Side-chain changes in a nanobody against a putative Se/S carrier protein

The target is a putative Se/S carrier protein-like domain-containing protein from Bacteroidales.

Target sequence, possibly a single domain: MSQPTKTAVFKTARMVIKADNACRQSGLAVKVIPVPPSVSSDCGMCLEIAAAEVEPFKALMASLNIEMKIYDNNLI

Starting nanobody, numbered sequentially along the chain: QLQLVESGGGLVQAGGSMRLSCAASGSISGYLMGWHRQAPGKQRELVAAILDDGTGYDDSVKGRFTISRDNTKNTVYLQMNSLKVEDTAVYYCARLALGRGGEDYWGQGTQVTVSS

Folding the sequences together gives this model.
Amino acid sequence: MSQPTKTAVFKTARMVIKADNACRQSGLAVKVIPVPPSVSSDCGMCLEIAAAEVEPFKALMASLNIEMKIYDNNLI
Amino acid sequence: QLQLVESGGGLVQAGGSMRLSCAASGSISGYLMGWHRQAPGKQRELVAAILDDGTGYDDSVKGRFTISRDNTKNTVYLQMNSLKVEDTAVYYCARLALGRGGEDYWGQGTQVTVSS
Repeated sequence: MSQPTKTAVFKTARMVIKADNACRQSGLAVKVIPVPPSVSSDCGMCLEIAAAEVEPFKALMASLNIEMKIYDNNLI
Repeated sequence: QLQLVESGGGLVQAGGSMRLSCAASGSISGYLMGWHRQAPGKQRELVAAILDDGTGYDDSVKGRFTISRDNTKNTVYLQMNSLKVEDTAVYYCARLALGRGGEDYWGQGTQVTVSS
């Protein structure tokens, strides 16, 4: 049974990498994955996040001024 | 079982260039490939990633490092130019899983040492 996850999509691969490194440094478990087929993205990669960690993740992204959209994996 | 073997590391003077290679024992086509590095006393960080033709770089290496791949040779490259002492690290190649349920594959790492 899979753990619930969300997908964070960024404008550029640079921002994906910045976000991934920042999460690792802050102890948030994220994973760089290819963008799901149902999601439009210019860079082709994104972050997968456990649903339980979405709120601290959003706070970290806001503190670093990193724009992203979060999608429910149920809807994509 | 996929194996990744890094090569090309070594000692280089600041301002110099070096090219790392990562030979895979199987297909890398369609996979997200990354170069990570770990400096002494620091956490491992993703410095460059490639999926198909799309590339991305950490700000610390943008404009100096270039990731590329040759799918016919199942090989990923990292061209490192204008090297700085702070680039000193063990560099790891990885094939990243699609999601949390899959496996990442990592190479053994290759040491890059930049002397001033």

All structures and outcomes are computed rather than measured, with each effect drawn from a comparison of predicted interfaces.

The starting nanobody is the first template, the running best on which each change is made. Round 1 makes Gly56Ala in CDR2, and the variant ranks far worse. Gly56 lightly contacts target Ala13, Arg14 and Ile17, whereas the alanine variant cannot be placed reliably on the target. Glycine has no side chain, so even a methyl group may crowd this target helix.

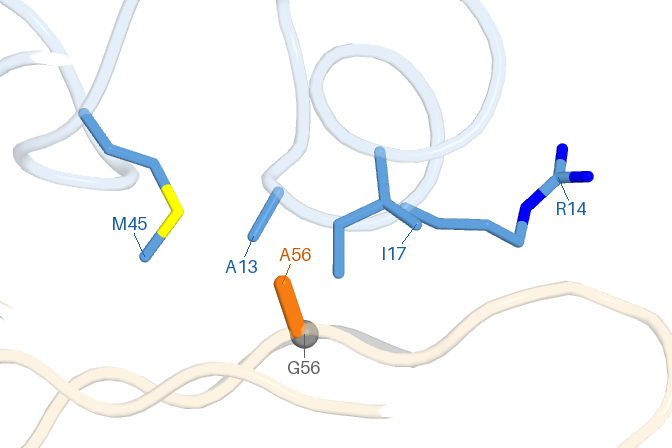
Gly56Ala laid onto the template's pose, with the old residue gray, the new one orange, and target Ala13, Arg14, Ile17 and Met45 blue. Each close-up shows one of several predicted models, with close polar atoms joined by dashes; the text goes by what most predictions agree on, which may be fewer bonds.

In round 2, Asp53Gly in CDR2 is computed to be highly unfavorable. Asp53 has no persistent target contact, yet the predicted arrangement becomes uncertain without it. The contacts do not explain this; glycine may leave the loop too flexible.

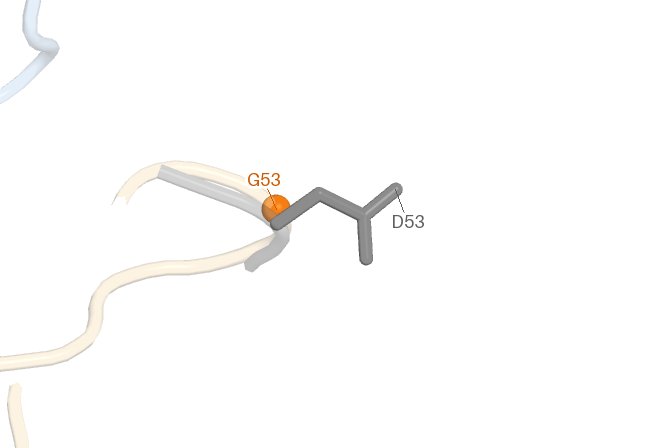
Asp53Gly laid onto the template's pose, with no target residue close enough to draw.

Round 3 tries Gly56Pro, and predicted binding is much weaker. The glycine's light touch on target Ala13, Arg14 and Ile17 gives way to an ill-defined complex. Proline adds bulk and restricts the backbone, and either could disturb this close approach.

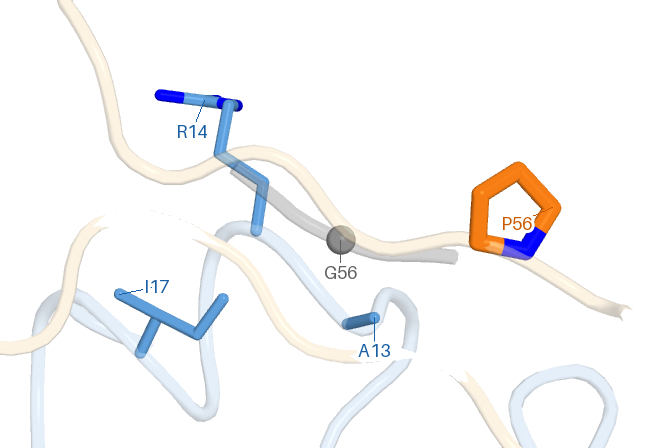
Gly56Pro laid onto the template's pose beside target Ala13, Arg14 and Ile17.

Round 4 moves to CDR3 with Ala97Leu, which ranks worse. Ala97 grazes the target strand from Lys31 to Pro34, and the leucine variant has no dependable placement. There may be too little room for a larger side chain.

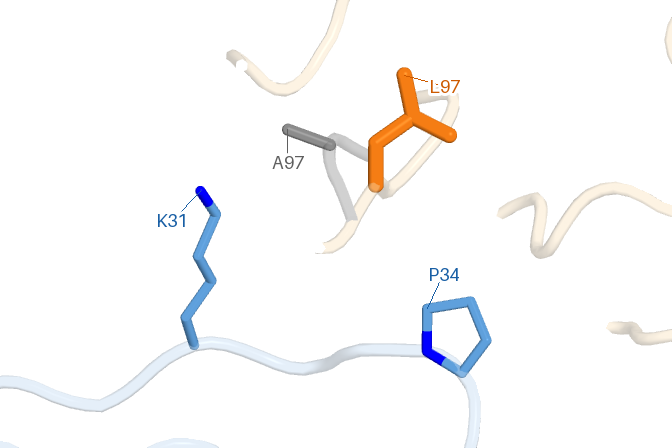
Ala97Leu beside target Lys31 and Pro34.

Leu98Asp, in round 5, is predicted to weaken binding. This CDR3 leucine rests against target Pro34, while aspartate leaves the binding geometry uncertain. A carboxylate, which is costly to remove from water, is probably a poor partner for the nonpolar proline ring.

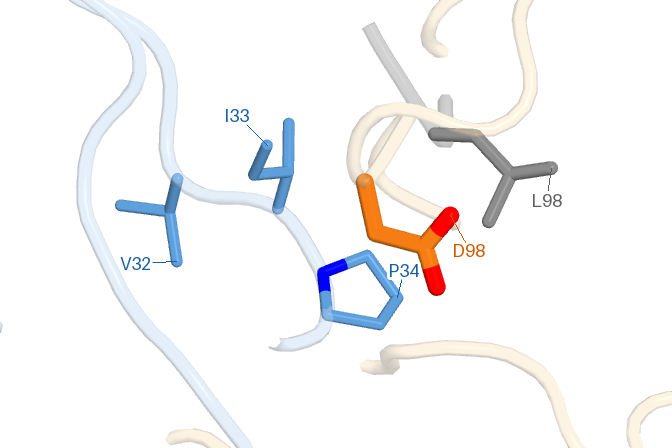
Leu98Asp laid onto the template's pose near target Val32, Ile33 and Pro34.

Round 6 makes Gly99Leu in CDR3, and the ranking is essentially unchanged. Gly99 brushes target Lys31, Ile33 and Glu48, whereas leucine makes no lasting contact, suggesting that those light contacts are dispensable. The template stays as it is.

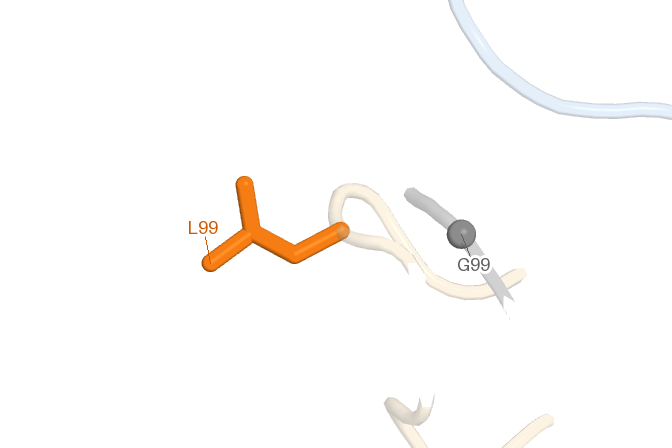
Gly99Leu, with the old binder laid onto the new pose and no target residue close enough to draw.

In round 7, Gly99Tyr is predicted to strengthen binding, and the variant becomes the template. Like leucine, tyrosine gives up the glycine's light contacts and forms no steady ones of its own. Contacts therefore do not explain why the two differ, although an indirect effect on loop shape is possible.

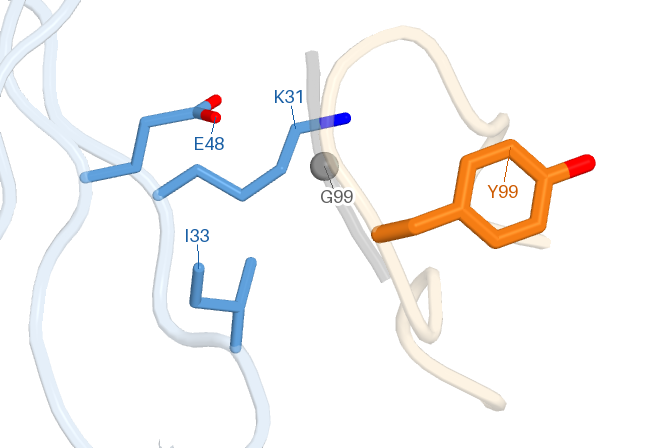
Gly99Tyr with target Lys31, Ile33 and Glu48.

Round 8 tests Leu51Ile in CDR2, which is computed to be unfavorable. Both isomers lie against target Pro34 and Gly44, and binder Leu96 even gains contact with target Val32. The contacts reveal no cause, but isoleucine branches nearer the backbone and may fit the same surface less comfortably.

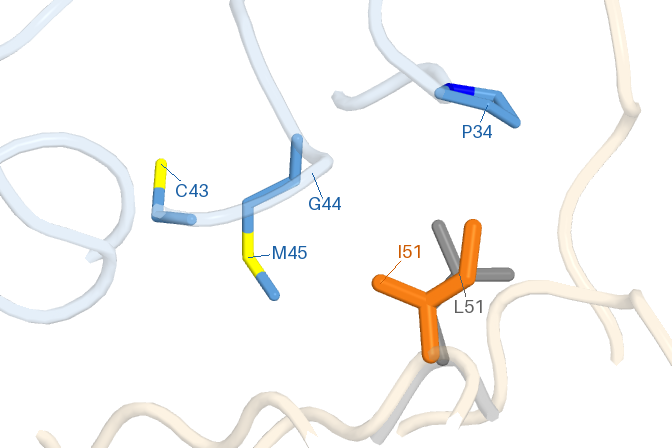
Leu51Ile beside target Pro34, Cys43, Gly44 and Met45.

With Gly56Phe in round 9, the design ranks far worse. In this template Gly56 just reaches target Ala13 and Ile17, and phenylalanine yields no reliable complex. Those nonpolar neighbors might suit an aromatic ring chemically, but there appears to be no space for one.

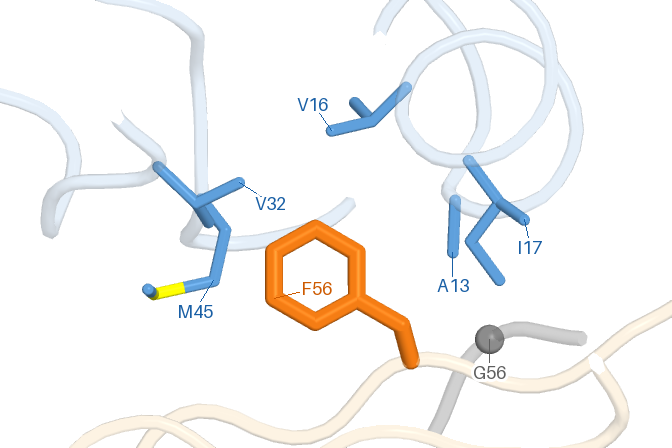
Gly56Phe among target Ala13, Val16, Ile17, Val32 and Met45.

Round 10 makes Gly56Ser, which is predicted to destabilize the complex severely. The approach to target Ala13 and Ile17 again gives way to an uncertain arrangement. Since a small polar residue fares like the nonpolar ones, the constraint is probably space or backbone geometry.

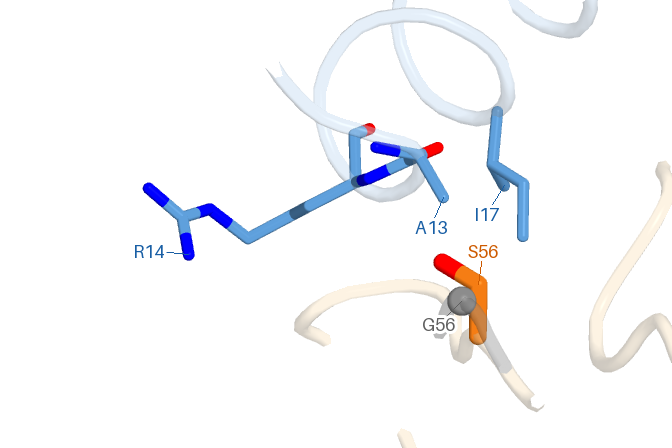
Gly56Ser beside target Ala13, Arg14 and Ile17.

In round 11, Gly102Arg in CDR3 ranks worse. The Gly102 backbone forms a hydrogen bond with target Lys31, while arginine holds no steady contact. Binder Arg100 also loses its salt bridge to target Glu48 and its packing against Asn73, suggesting that the disturbance spreads along the loop.

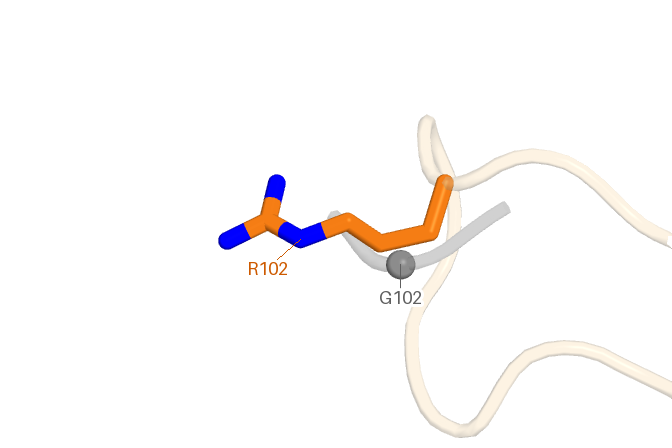
Gly102Arg, with no target residue close enough to draw.

Round 12 introduces Tyr31Gly in CDR1, and predicted binding is much stronger, so the change joins Gly99Tyr in the template. Neither tyrosine nor glycine contacts the target consistently here, but the interface shifts elsewhere. Binder Leu96 settles against target Val32, and the backbone of binder Gly101 gains a hydrogen bond to target Glu48. Meanwhile, binder Lys62 stops packing against target Arg14, and binder Arg100 loses its hydrogen bond to target Thr5 and its salt bridge to Glu48. Removing the ring may let the loops seat differently, though no single contact can be credited.

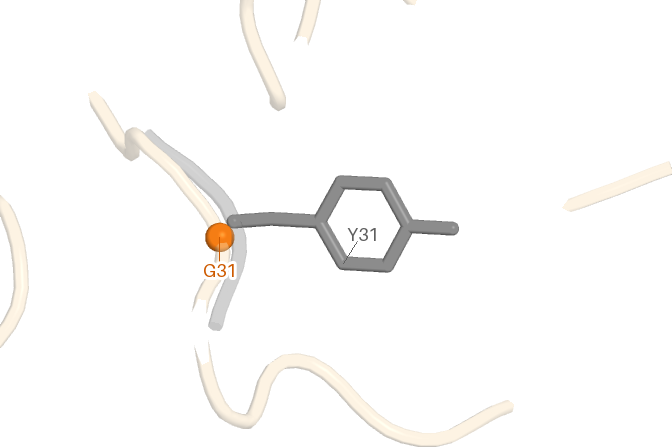
Tyr31Gly, with no target residue near enough to show.

Tyr57Trp in CDR2, the change in round 13, is computed to be strongly unfavorable. Tyr57 only skims target Arg14 and Ile17, yet the tryptophan variant has no well-defined position on the target. The larger ring system may crowd the same helix that binder Gly56 approaches.

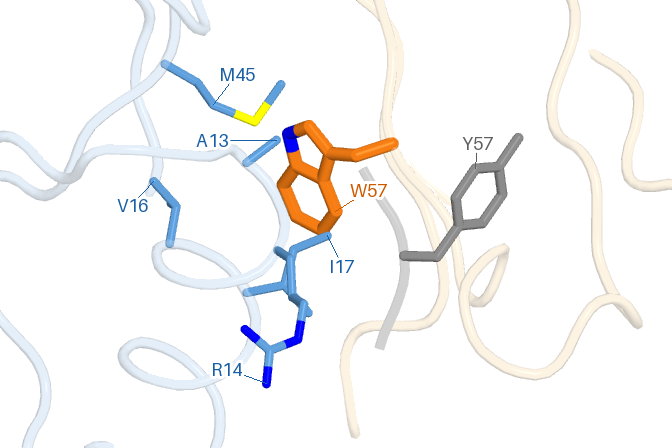
Tyr57Trp laid onto the template's pose near target Ala13, Arg14, Val16, Ile17 and Met45.

Round 14 makes Leu32Ile in CDR1, which is predicted to stabilize the complex and is carried into the template. Leucine contacts target Val32, Ile33, Pro34 and Met45, and isoleucine keeps all but Val32. Binder Leu51 also shifts from target Pro34 to Met45. The benefit plausibly comes from a better match of nonpolar shapes. The same substitution is unfavorable at binder position 51, so the choice between isomers depends on the site.

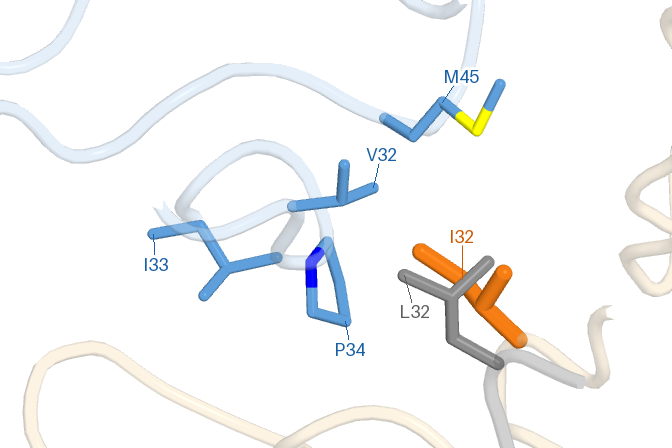
Leu32Ile against target Val32, Ile33, Pro34 and Met45.

In round 15, Ile32Asp ranks far worse. The isoleucine's packing against target Ile33, Pro34 and Met45 is replaced by an unreliable placement. Aspartate would remove hydrophobic surface and bring a charge into a nonpolar patch, which probably accounts for the result.

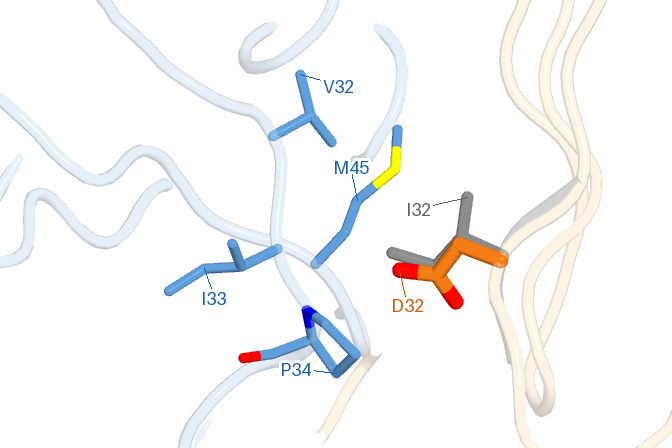
Ile32Asp laid onto the template's pose beside target Val32, Ile33, Pro34 and Met45.

Round 16 tries Gly56Arg, and predicted binding is far weaker. Glycine still grazes target Ala13 and Ile17, while arginine leaves the complex unresolved. Repulsion from target Arg14 could contribute, but the neutral replacements fare similarly, pointing again to a need for glycine itself.

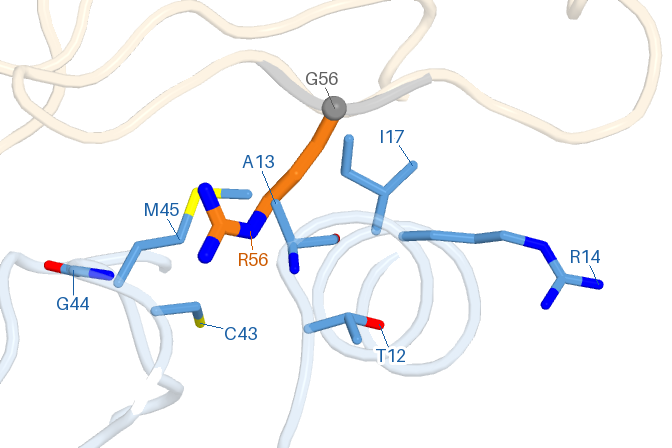
Gly56Arg laid onto the template's pose, with target residues including Ala13, Arg14, Ile17 and Met45.

Ile32Tyr, in round 17, is predicted to weaken binding greatly. Where isoleucine fits against target Ile33, Pro34 and Met45, tyrosine gives no trustworthy arrangement. Taken with leucine and aspartate, this suggests a site suited to a medium-sized aliphatic side chain.

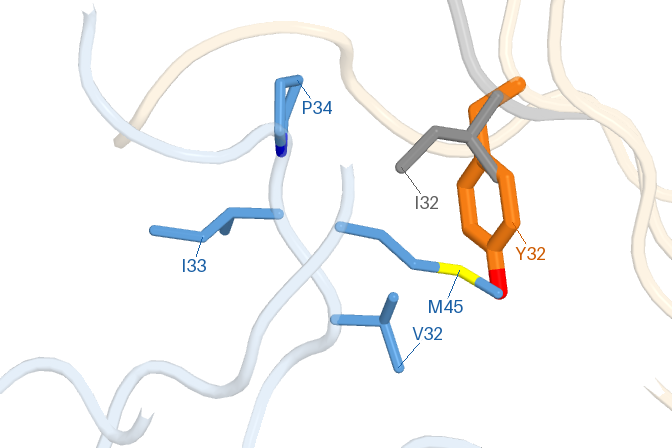
Ile32Tyr beside target Val32, Ile33, Pro34 and Met45.

Round 18 repeats Gly102Arg on the current template, where it ranks far worse. This time the backbone hydrogen bond to target Lys31 survives, but binder Gly101 loses its own to target Glu48. Loss of the Lys31 bond thus cannot explain both rounds. In each, a neighboring residue loses a polar link to Glu48, so glycine may permit a loop shape that arginine disrupts.

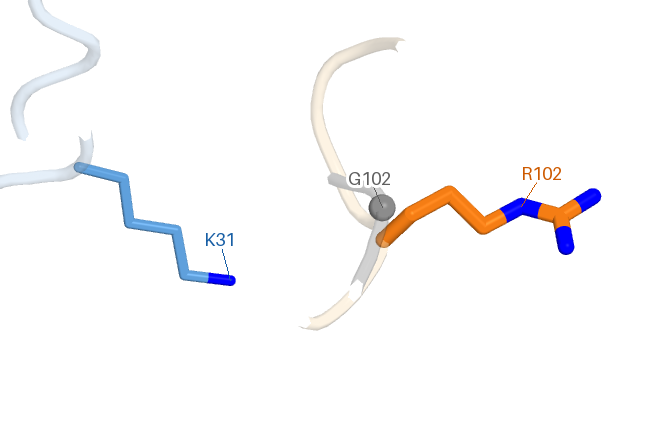
Gly102Arg beside target Lys31.

In round 19, Asp104Ser in CDR3 is computed to be very unfavorable. Asp104 forms a salt bridge with target Lys31 in the starting design but only a glancing contact in this template, and serine makes no steady contact. So light a contact hardly explains so large an effect, although attraction between opposite charges can act across a gap.

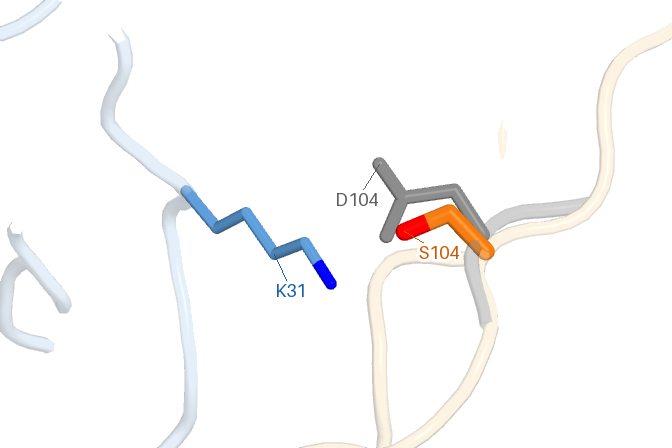
Asp104Ser near target Lys31.

The best design overall is the template from round 14, which carries Tyr31Gly, Leu32Ile and Gly99Tyr. It ranks far better than the start, and its interface is predicted with confidence.

Final sequence: QLQLVESGGGLVQAGGSMRLSCAASGSISGGIMGWHRQAPGKQRELVAAILDDGTGYDDSVKGRFTISRDNTKNTVYLQMNSLKVEDTAVYYCARLALYRGGEDYWGQGTQVTVSS

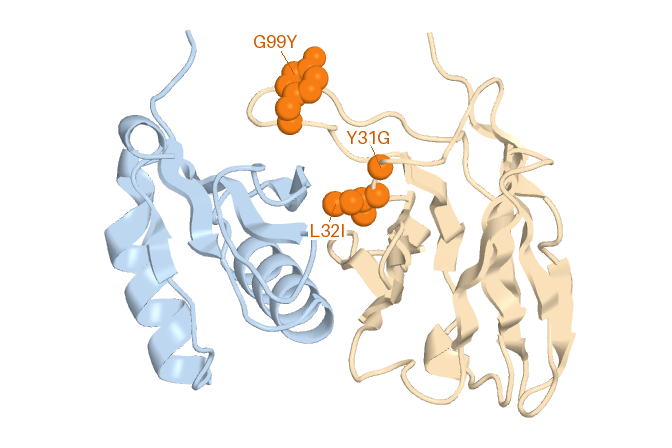
The final complex, with the target pale blue, the binder pale orange and the side chains that differ from the start as orange spheres.

Against this target, the predictions favor aliphatic side chains over the patch formed by target Val32, Ile33, Pro34, Gly44 and Met45. Binder Ile32, Ala49, Leu51 and Leu96 cover it, with isoleucine preferred at 32 and leucine at 51. Along the target helix, binder Leu46 lies against Ile17, its backbone and binder Asp58 form hydrogen bonds to Asn21, and binder Asp59 pairs with Arg14. Binder Arg44 and Lys62 sit near like charges, target Arg24 and Arg14 respectively, but none of these helix contacts is tested by substitution.

In CDR3, Arg100 rests against target Glu48 and Asn73, while the backbones of Gly101 and Gly102 bond to target Glu48 and Lys31. The predictions favor keeping glycine at binder position 102 and aspartate at 104. They also favor glycine at 31 and tyrosine at 99, although neither contacts the target steadily.

Most consistently, the predictions favor glycine at binder position 56, where every replacement tried ranks far worse. They also argue against added bulk at 57 and 97, tyrosine at 32, aspartate at 32 or 98, and glycine in place of Asp53.